# Side-chain swaps in a nanobody designed against ribosomal protein uL29

The target is the large ribosomal subunit protein uL29 from Gammaproteobacteria.

Target sequence: MKKAEIKALTEKTVDELQAQLLELKESQFKLRIRHKTGQLEQTHEVREVRRDIARIKHALGAKTQVS

Starting nanobody, the binder, numbered sequentially along its chain: EVQLLESGGGLVQAGDSLRLSCAASGRTRLLSVVGWFRQAPGKEREFVAAINLASGDTYYADSVKGRFTISRDNAKNTVYLQMNSLKPEDTAIYYCAAAGVFLLPLIRDPEFYKYWGQGTQVTVSS

Structure prediction before any mutation:
């Protein structure tokens, strides 16, 4: 995620963040298939998706105080 | 949910310009990327252009680079595709599509996008 996208996460509602997280996990699956089949030119994108998932989970934790 | 509505298609001559509009409505705060795709008769849907709604960064297919420009108007929740120097091979149904996440390796894949418009016909005569 770029800085503008990261900053925008803090402004989203819980429902919006949950929808985005689900969509990102679905996209992670597609990206992993491309990586395994040699169709992913920018392999660092797999790590970026994991970081993006962590960022969304952090934003959700801050809003829901789940523990 | 998000609804997308394309407009601006039509019949033009080679060398002419057209501007397509994609108006988004509903839960538009879910959107992170808007792309344009096109489908000519007997062909598969092909990537044309995309814009990251947060950063404003733009991406183009090689076949349209230098001729087409994607842009956005955040106040109107609308994305535009300015098509200059149109050629007969640009004839297709043009679709607006959107997704809630931006992943650069996937933005050219039509299966990445969750929301689709109904399409607008662009016909370029020689």
């Amino acid at each position: 995620m770029k800085k503008a996208e990261i900053k925008a996460l803090t402004e989203k509602t819980v429902d919006e963040l949950q929808a985005q997280l689900l969509e990102l996990k679905e996209s992670q699956f597609k990206l992993r298939i491309r990586h395994k089949t040699g169709q992913l030119e920018q392999t660092h994108e797999v790590r970026e998706v994991r970081r993006d998932i962590a960022r969304i989970k952090h934003a959700l934790g801050a809003k829901t105080q789940v523990s | 949910e998000v609804q997308l509505l394309e407009s601006g298609g039509g019949l033009v001559q080679a060398g002419d310009s057209l501007r397509l509009s994609c108006a988004a409505s509903g839960r538009t705060r879910l959107l992170s990327v808007v792309g344009w795709f096109r489908q000519a008769p007997g062909k598969e849907r092909e990537f044309v252009a995309a814009i990251n709604l947060a950063s404003g960064d733009t991406y183009y297919a090689d076949s349209v680079k230098g001729r087409f420009t994607i842009s956005r108007d955040n106040a109107k929740n609308t994305v535009y595709l300015q098509m200059n120097s149109l050629k007969p091979e640009d004839t297709a149904i043009y679709y607006c599509a959107a997704a809630g996440v931006f992943l650069l390796p996937l933005i050219r894949d039509p299966e990445f996008y969750k929301y689709w418009g109904q399409g607008t016909q662009v016909t370029v005569s020689s």

All structures and effects on binding described here come from computation, and none has been measured.

## Round 1: Pro105 to Ser

Swapping Pro105 to Ser in the binder's CDR3 is predicted to be advantageous. Proline packs against the target's Leu31, Leu40 and Glu45, with a backbone hydrogen bond to Arg34. Serine keeps that bond and trades the packing for hydrogen bonds to Glu45 from its backbone and hydroxyl. Proline lacks a backbone NH, so acquiring this donor beside an acidic residue may explain the gain. Ser105 enters the working design.

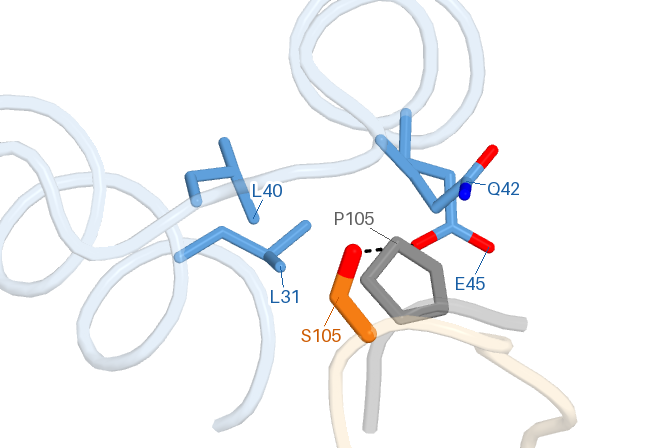
Pro105 to Ser, with the old side chain in gray, the new one in orange and the target's Leu31, Leu40, Gln42 and Glu45 in blue. Throughout, dashed lines are the polar contacts of just the one model drawn; some don't hold up in repeat predictions, and the text doesn't count them.

## Round 2: Lys114 to Glu

Changing Lys114 to Glu, also in CDR3, is predicted to be damaging. Lysine lies against the target's Glu23 and forms a salt bridge with Glu26. Glutamate loses the bridge and brings a negative charge close to Glu23, which probably causes repulsion. Lys114 stays.

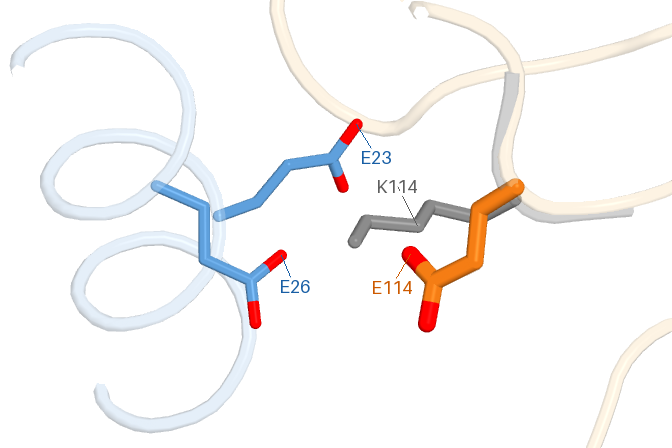
Lys114 to Glu beside the target's Glu23 and Glu26.

## Round 3: Ser55 to Asp and Lys114 to Arg

Together, Ser55 to Asp in CDR2 and Lys114 to Arg are predicted to be advantageous. Serine only grazes the target's Lys2, whereas aspartate packs against it and forms a salt bridge. Arginine bridges to the target's Glu23, where lysine bridged to Glu26. Both new residues complement the local charge, so either could be responsible, and both are carried forward.

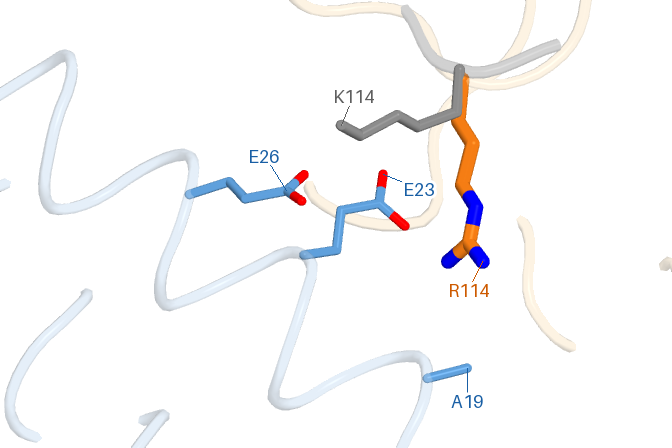
Lys114 to Arg near the target's Ala19, Glu23 and Glu26.

## Round 4: Gly100 to Leu

The CDR3 swap Gly100 to Leu is predicted to be tolerated, with no clear gain. Leucine preserves glycine's backbone hydrogen bond to the target's Glu23 and adds packing against Ala19 and Glu23. Meanwhile, the binder's Arg29 loses its hydrogen bond to the backbone of the target's Glu11, perhaps offsetting the added contact. The working design is unchanged.

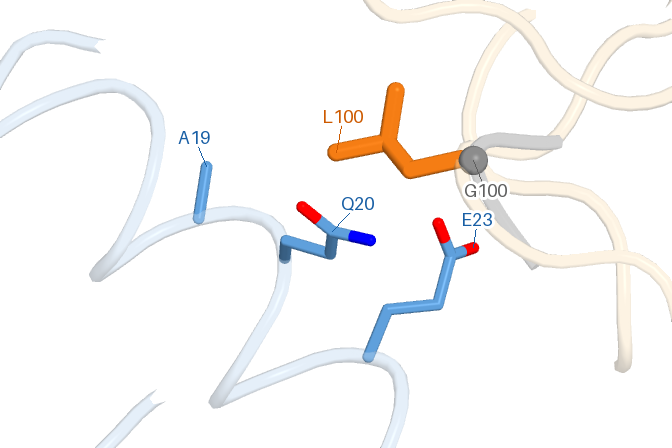
Gly100 to Leu with the target's Ala19, Gln20 and Glu23.

## Round 5: Gly100 to Leu and Leu104 to Gly

Combining Gly100 to Leu with Leu104 to Gly in CDR3 is predicted to be severely damaging. Leu100 makes the same contacts as in the previous round, and the binder's Arg29 again loses its hydrogen bond. Gly104 keeps a backbone hydrogen bond to the target's Glu45 but gives up leucine's packing against Gln42. Since Leu100 alone is neutral, the glycine appears costly in this setting, although the lost packing hardly explains so large a drop. Neither swap is kept.

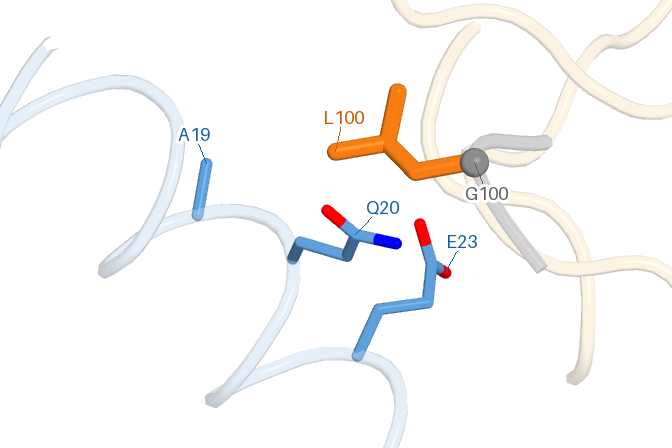
Gly100 to Leu, one of the paired swaps, facing the target's Ala19, Gln20 and Glu23.

## Round 6: Ala99 to Gly and Leu104 to Gly

The CDR3 pair Ala99 to Gly and Leu104 to Gly is predicted to be advantageous. Binder position 99 only brushes the target's Glu23 before and after, while position 104 loses its contacts with Gln42 and Glu45. The binder's Val101 and Leu103 also shed some packing.

The gains appear in CDR2, where Asn52 hydrogen-bonds to the target's Glu5, Ala54 packs against Ala4 and Asp57 forms a salt bridge with Lys2. Two glycines may give CDR3 enough freedom for the binder to settle differently, so the effect of Gly104 seems to depend on its neighbors. Both join the working design.

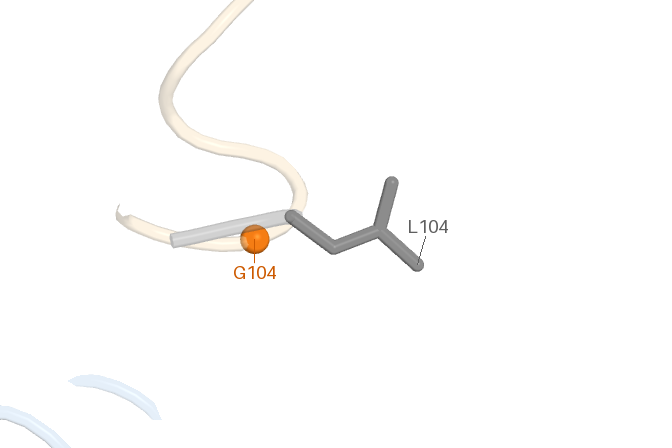
Leu104 to Gly, with the old binder laid onto the new pose and no target residue close enough to be drawn.

## Round 7: Asp55 to Asn and Leu103 to Phe

Swapping Asp55 to Asn along with Leu103 to Phe in CDR3 is predicted to be highly damaging. Uncharged asparagine loses the salt bridge and packing with the target's Lys2, and the binder's Tyr59 loses its hydrogen bond to the same lysine. Phenylalanine packs against the target's Leu24, Ser27 and Val49, which leucine only skims. The weakened hold on Lys2 is a plausible cause, but the larger ring could also displace the binder. Both swaps are discarded.

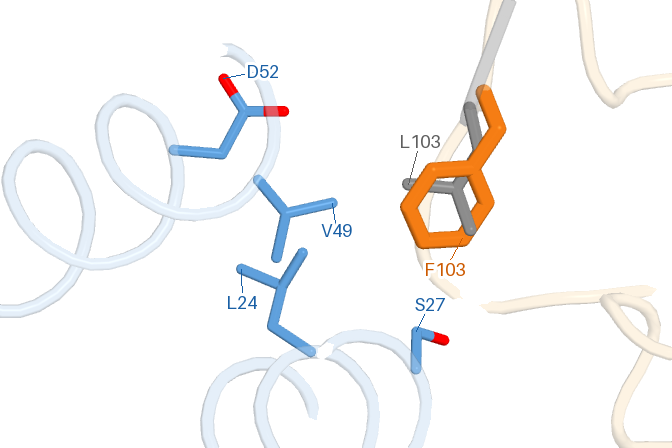
Leu103 to Phe among the target's Leu24, Ser27, Val49 and Asp52.

## Round 8: Leu106 to Tyr and Arg114 to Tyr

Two CDR3 swaps, Leu106 to Tyr and Arg114 to Tyr, are predicted to be severely damaging in combination. Tyr106 rests on the target's Val49 instead of Leu31 and Glu45. Tyr114 packs against the target's Glu23 and Glu26 and hydrogen-bonds to Ser27, but cannot reproduce arginine's salt bridge to Glu26. The binder's Phe102 also loses backbone hydrogen bonds to the target's Met1 and Glu5. Lost charge pairing and shifted packing may both contribute, and the working design stays as it is.

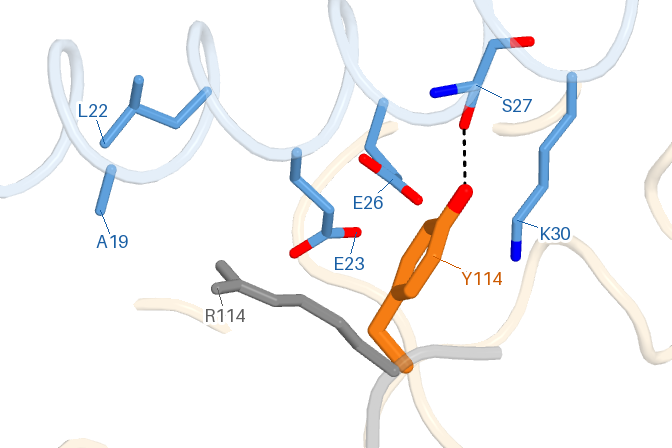
Arg114 to Tyr with the target's Ala19, Leu22, Glu23, Glu26, Ser27 and Lys30.

## Round 9: Gly100 to Leu

Made in the working design that now carries Gly99 and Gly104, Gly100 to Leu is predicted to be advantageous. Leucine retains backbone hydrogen bonds to the target's Gln20 and Glu23 and packs against both, as well as Ala19, although the binder's Arg29 stops packing against the target's Glu16. The same swap was neutral in round 4, so the altered loop may place the side chain better on this helix. Leu100 is adopted.

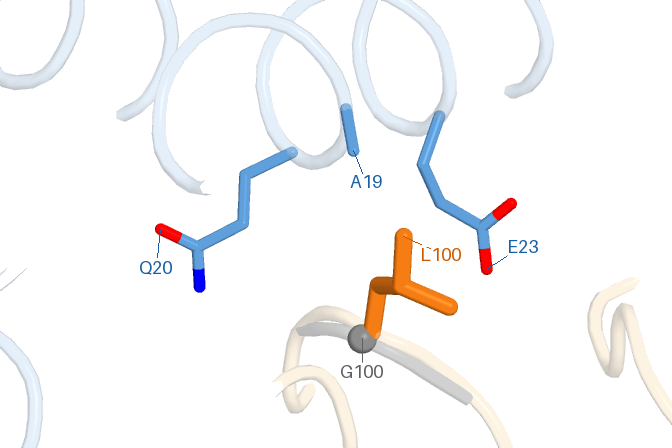
Gly100 to Leu in the Gly99 and Gly104 background, beside the target's Ala19, Gln20 and Glu23.

## Round 10: Asp55 to Tyr and Leu103 to Phe

Pairing Asp55 to Tyr with Leu103 to Phe is predicted to be strongly damaging. Tyrosine packs against the target's Lys2 and Glu5 but forms no salt bridge, while phenylalanine turns light contact with Ser27 and Val49 into packing. The binder's Asn52, Ala54 and Tyr59 each lose an interaction near the target's N-terminus. As in round 7, removal of the charge at 55 coincides with a ring at 103, so their effects cannot be separated. Neither is retained.

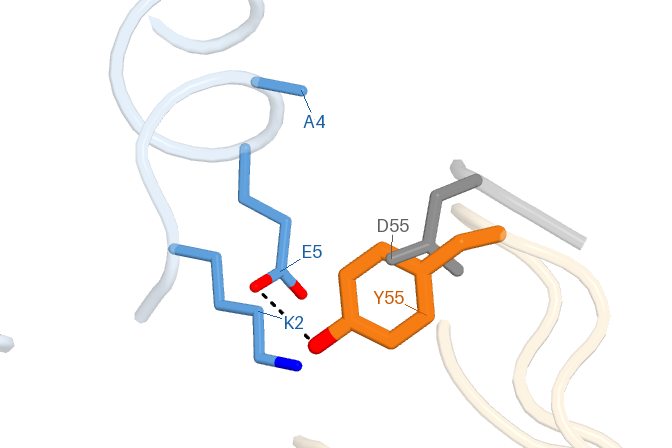
Asp55 to Tyr next to the target's Lys2, Ala4 and Glu5.

## Round 11: Gly99 to Arg and Gly104 to Arg

The double swap Gly99 to Arg and Gly104 to Arg is predicted to be tolerated. Both glycines make only marginal contact. Arg99 adds packing and a salt bridge with the target's Glu23 and a hydrogen bond to Ser27, while Arg104 makes a backbone hydrogen bond to Glu48. However, the binder's Ala54 leaves the target's Ala4 and Glu5, and its Ser105 loses the backbone bond to the target's Glu45. Gains and losses appear to cancel. The glycines remain, though they do not seem essential.

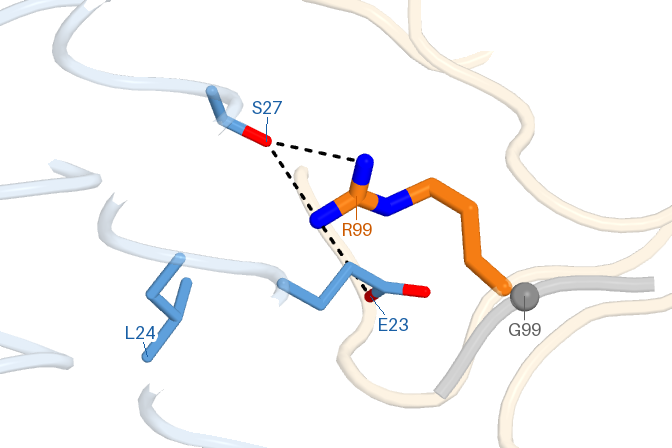
Gly99 to Arg near the target's Glu23, Leu24 and Ser27.

## Round 12: Ser32 to Arg and Arg114 to Gly

Changing Ser32 to Arg in CDR1 together with Arg114 to Gly is predicted to be severely damaging. Where serine makes only faint contact, Arg32 forms a salt bridge with the target's Glu5, but it also approaches the positively charged Lys12. The binder's Asn52 and Ala54 lose their contacts with that glutamate. Gly114 forfeits the salt bridges to the target's Glu23 and Glu26. Repulsion at one site and lost attraction at the other could both matter, and the pair is set aside.

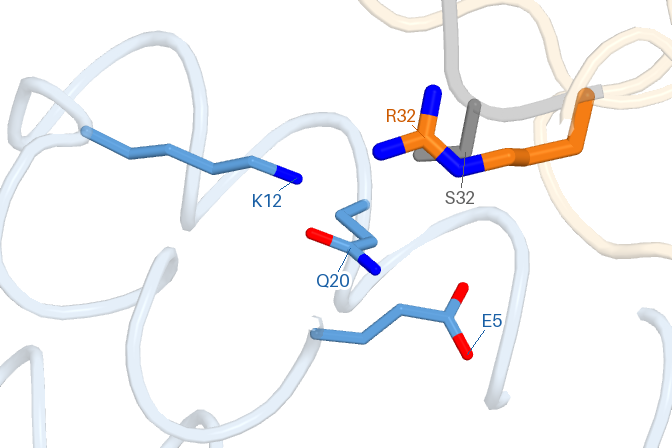
Ser32 to Arg with the target's Glu5, Lys12 and Gln20.

## Round 13: Val101 to Trp and Ser105 to Phe

In CDR3, Val101 to Trp with Ser105 to Phe is predicted to be damaging. Tryptophan keeps valine's packing against the target's Met1, Gln20 and Leu24, extends it to Leu9, Asp52 and Ile56, and hydrogen-bonds to Asp52. Phenylalanine replaces serine's hydrogen bonds to the target's Glu45 with packing against Leu31, Glu45 and Glu48. The binder's Ala54, Asp55 and Phe102 lose contacts near the target's N-terminus, suggesting that the extra bulk comes at the expense of existing interactions. Val101 and Ser105 stay.

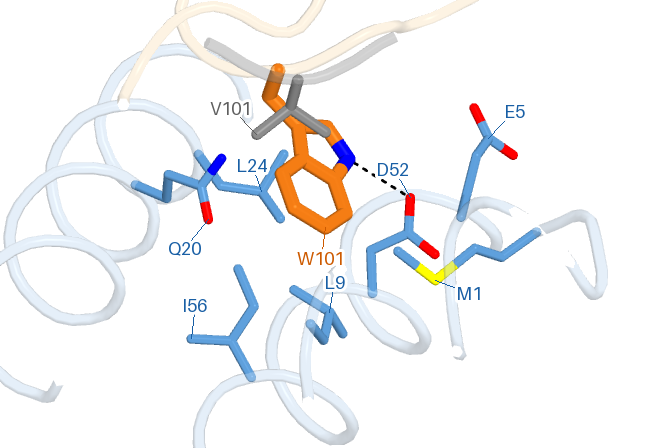
Val101 to Trp among the target's Met1, Glu5, Leu9, Gln20, Leu24, Asp52 and Ile56.

## Round 14: Leu100 to Val

Shortening Leu100 to Val is predicted to be tolerated. Valine still packs against the target's Gln20 and Glu23, but loses Ala19 and the backbone hydrogen bonds. The binder's Asn52 and Phe102 lose hydrogen bonds too, while its Arg29, Val101 and Glu111 gain packing that may compensate. A smaller aliphatic side chain seems sufficient, but without a clear gain the working design keeps leucine.

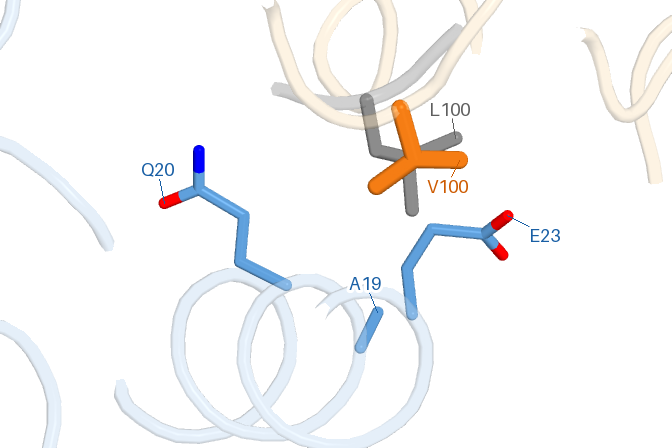
Leu100 to Val beside the target's Ala19, Gln20 and Glu23.

## Round 15: Ser105 to Gln

Swapping Ser105 to Gln is predicted to be tolerated, leaving the design about level. Glutamine preserves the backbone hydrogen bond to the target's Glu45 and replaces the hydroxyl's bond with packing against the same residue. This suggests that the backbone interaction, which proline lacks, matters more than the hydroxyl. Ser105 is retained.

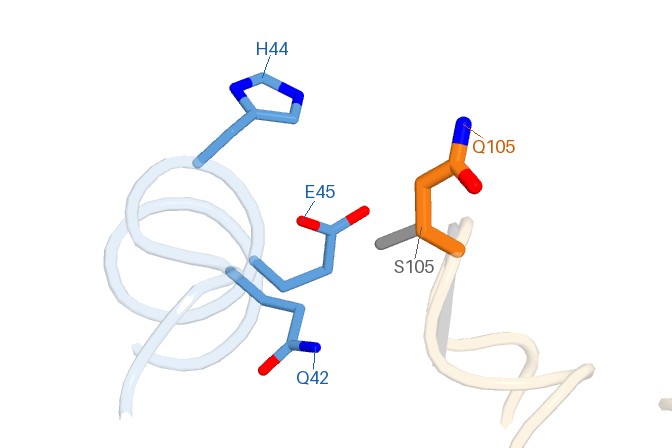
Ser105 to Gln with the target's Gln42, His44 and Glu45.

## Round 16: Leu103 to Ala

Trimming Leu103 to Ala is predicted to be damaging. Leucine lightly touches the target's Leu24, Ser27, Glu45 and Val49, whereas alanine makes no persistent contact. Even loose coverage of this partly hydrophobic surface appears useful, or leucine may help shape the loop. The working design keeps Leu103.

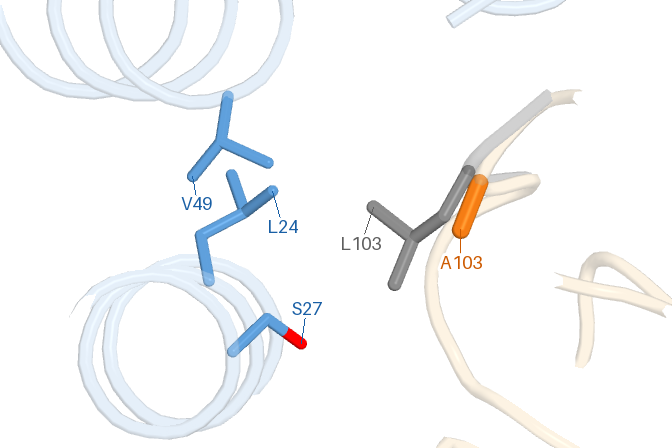
Leu103 to Ala facing the target's Leu24, Ser27 and Val49.

## Round 17: Val34 to Met and Phe102 to Met

Jointly, Val34 to Met in CDR1 and Phe102 to Met in CDR3 are predicted to be damaging. Neither residue at binder position 34 makes lasting contact with the target. Phe102 packs against the target's Lys2 and hydrogen-bonds through its backbone to Met1 and Glu5, whereas Met102 only packs against Glu5. The binder's Asn52 and Asp55 also lose contacts here. A looser hold on the target's N-terminus is a plausible cause, though an internal effect of Met34 cannot be excluded. Neither swap is carried forward.

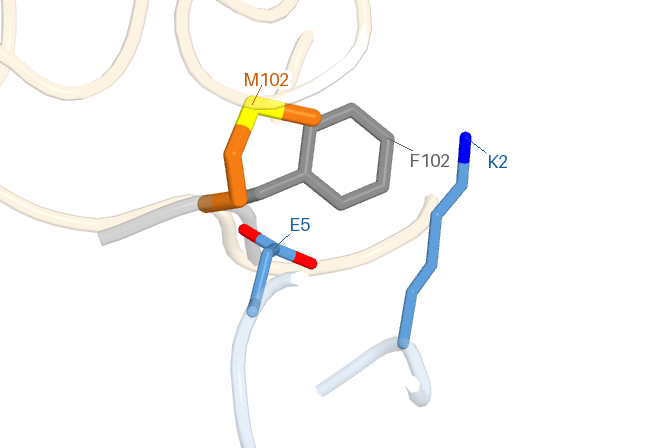
Phe102 to Met near the target's Lys2 and Glu5.

## The final design

The best design is the one reached in round 9, which differs from the starting binder by Asp55, Gly99, Leu100, Gly104, Ser105 and Arg114. It is predicted to be a large improvement on the start, and its interface is modelled with confidence.

Final sequence: EVQLLESGGGLVQAGDSLRLSCAASGRTRLLSVVGWFRQAPGKEREFVAAINLADGDTYYADSVKGRFTISRDNAKNTVYLQMNSLKPEDTAIYYCAAGLVFLGSLIRDPEFYRYWGQGTQVTVSS

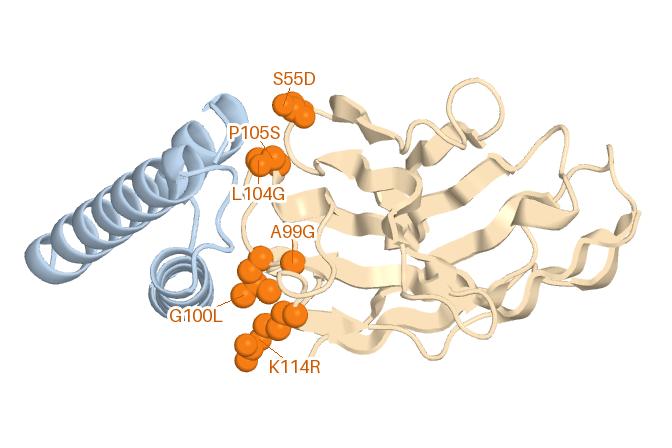
The whole final complex, with the target in pale blue, the binder in pale orange and the side chains that differ from the start as orange spheres.

## What uL29 wants from a binder

The predictions favor complementary charge at two sites. The target's Lys2 is met by the binder's Asp55 and Asp57, supported by Tyr59 and Phe102, while the target's Glu23 and Glu26 suit a positive side chain such as Arg114. Glutamate at binder position 114 is unfavorable on its own, and neutral replacements at 55 or 114 fare poorly, though always alongside another swap.

Along the target's helices, the predictions favor moderately sized aliphatic side chains in CDR3: leucine or valine at 100 against the target's Gln20 and Glu23, Val101 against Met1, Gln20 and Leu24, leucine rather than alanine at 103, and Leu106 against Leu31 and Glu45. Binder position 105 suits serine or glutamine with a backbone hydrogen bond to the target's Glu45. The final model also pairs the binder's Arg29 with the target's Glu16, and the binder's Asp109, Glu111 and Phe112 with the target's Arg34, although no swap tests these positions.

The predictions argue against like charges placed close together and for caution with new aromatic side chains, since every pair of swaps that introduces one is unfavorable. Glycines at binder positions 99 and 104 are favored as a pair, while Gly104 fares badly alongside Ala99 and Leu100, so swaps in this loop are best judged together with their neighbors.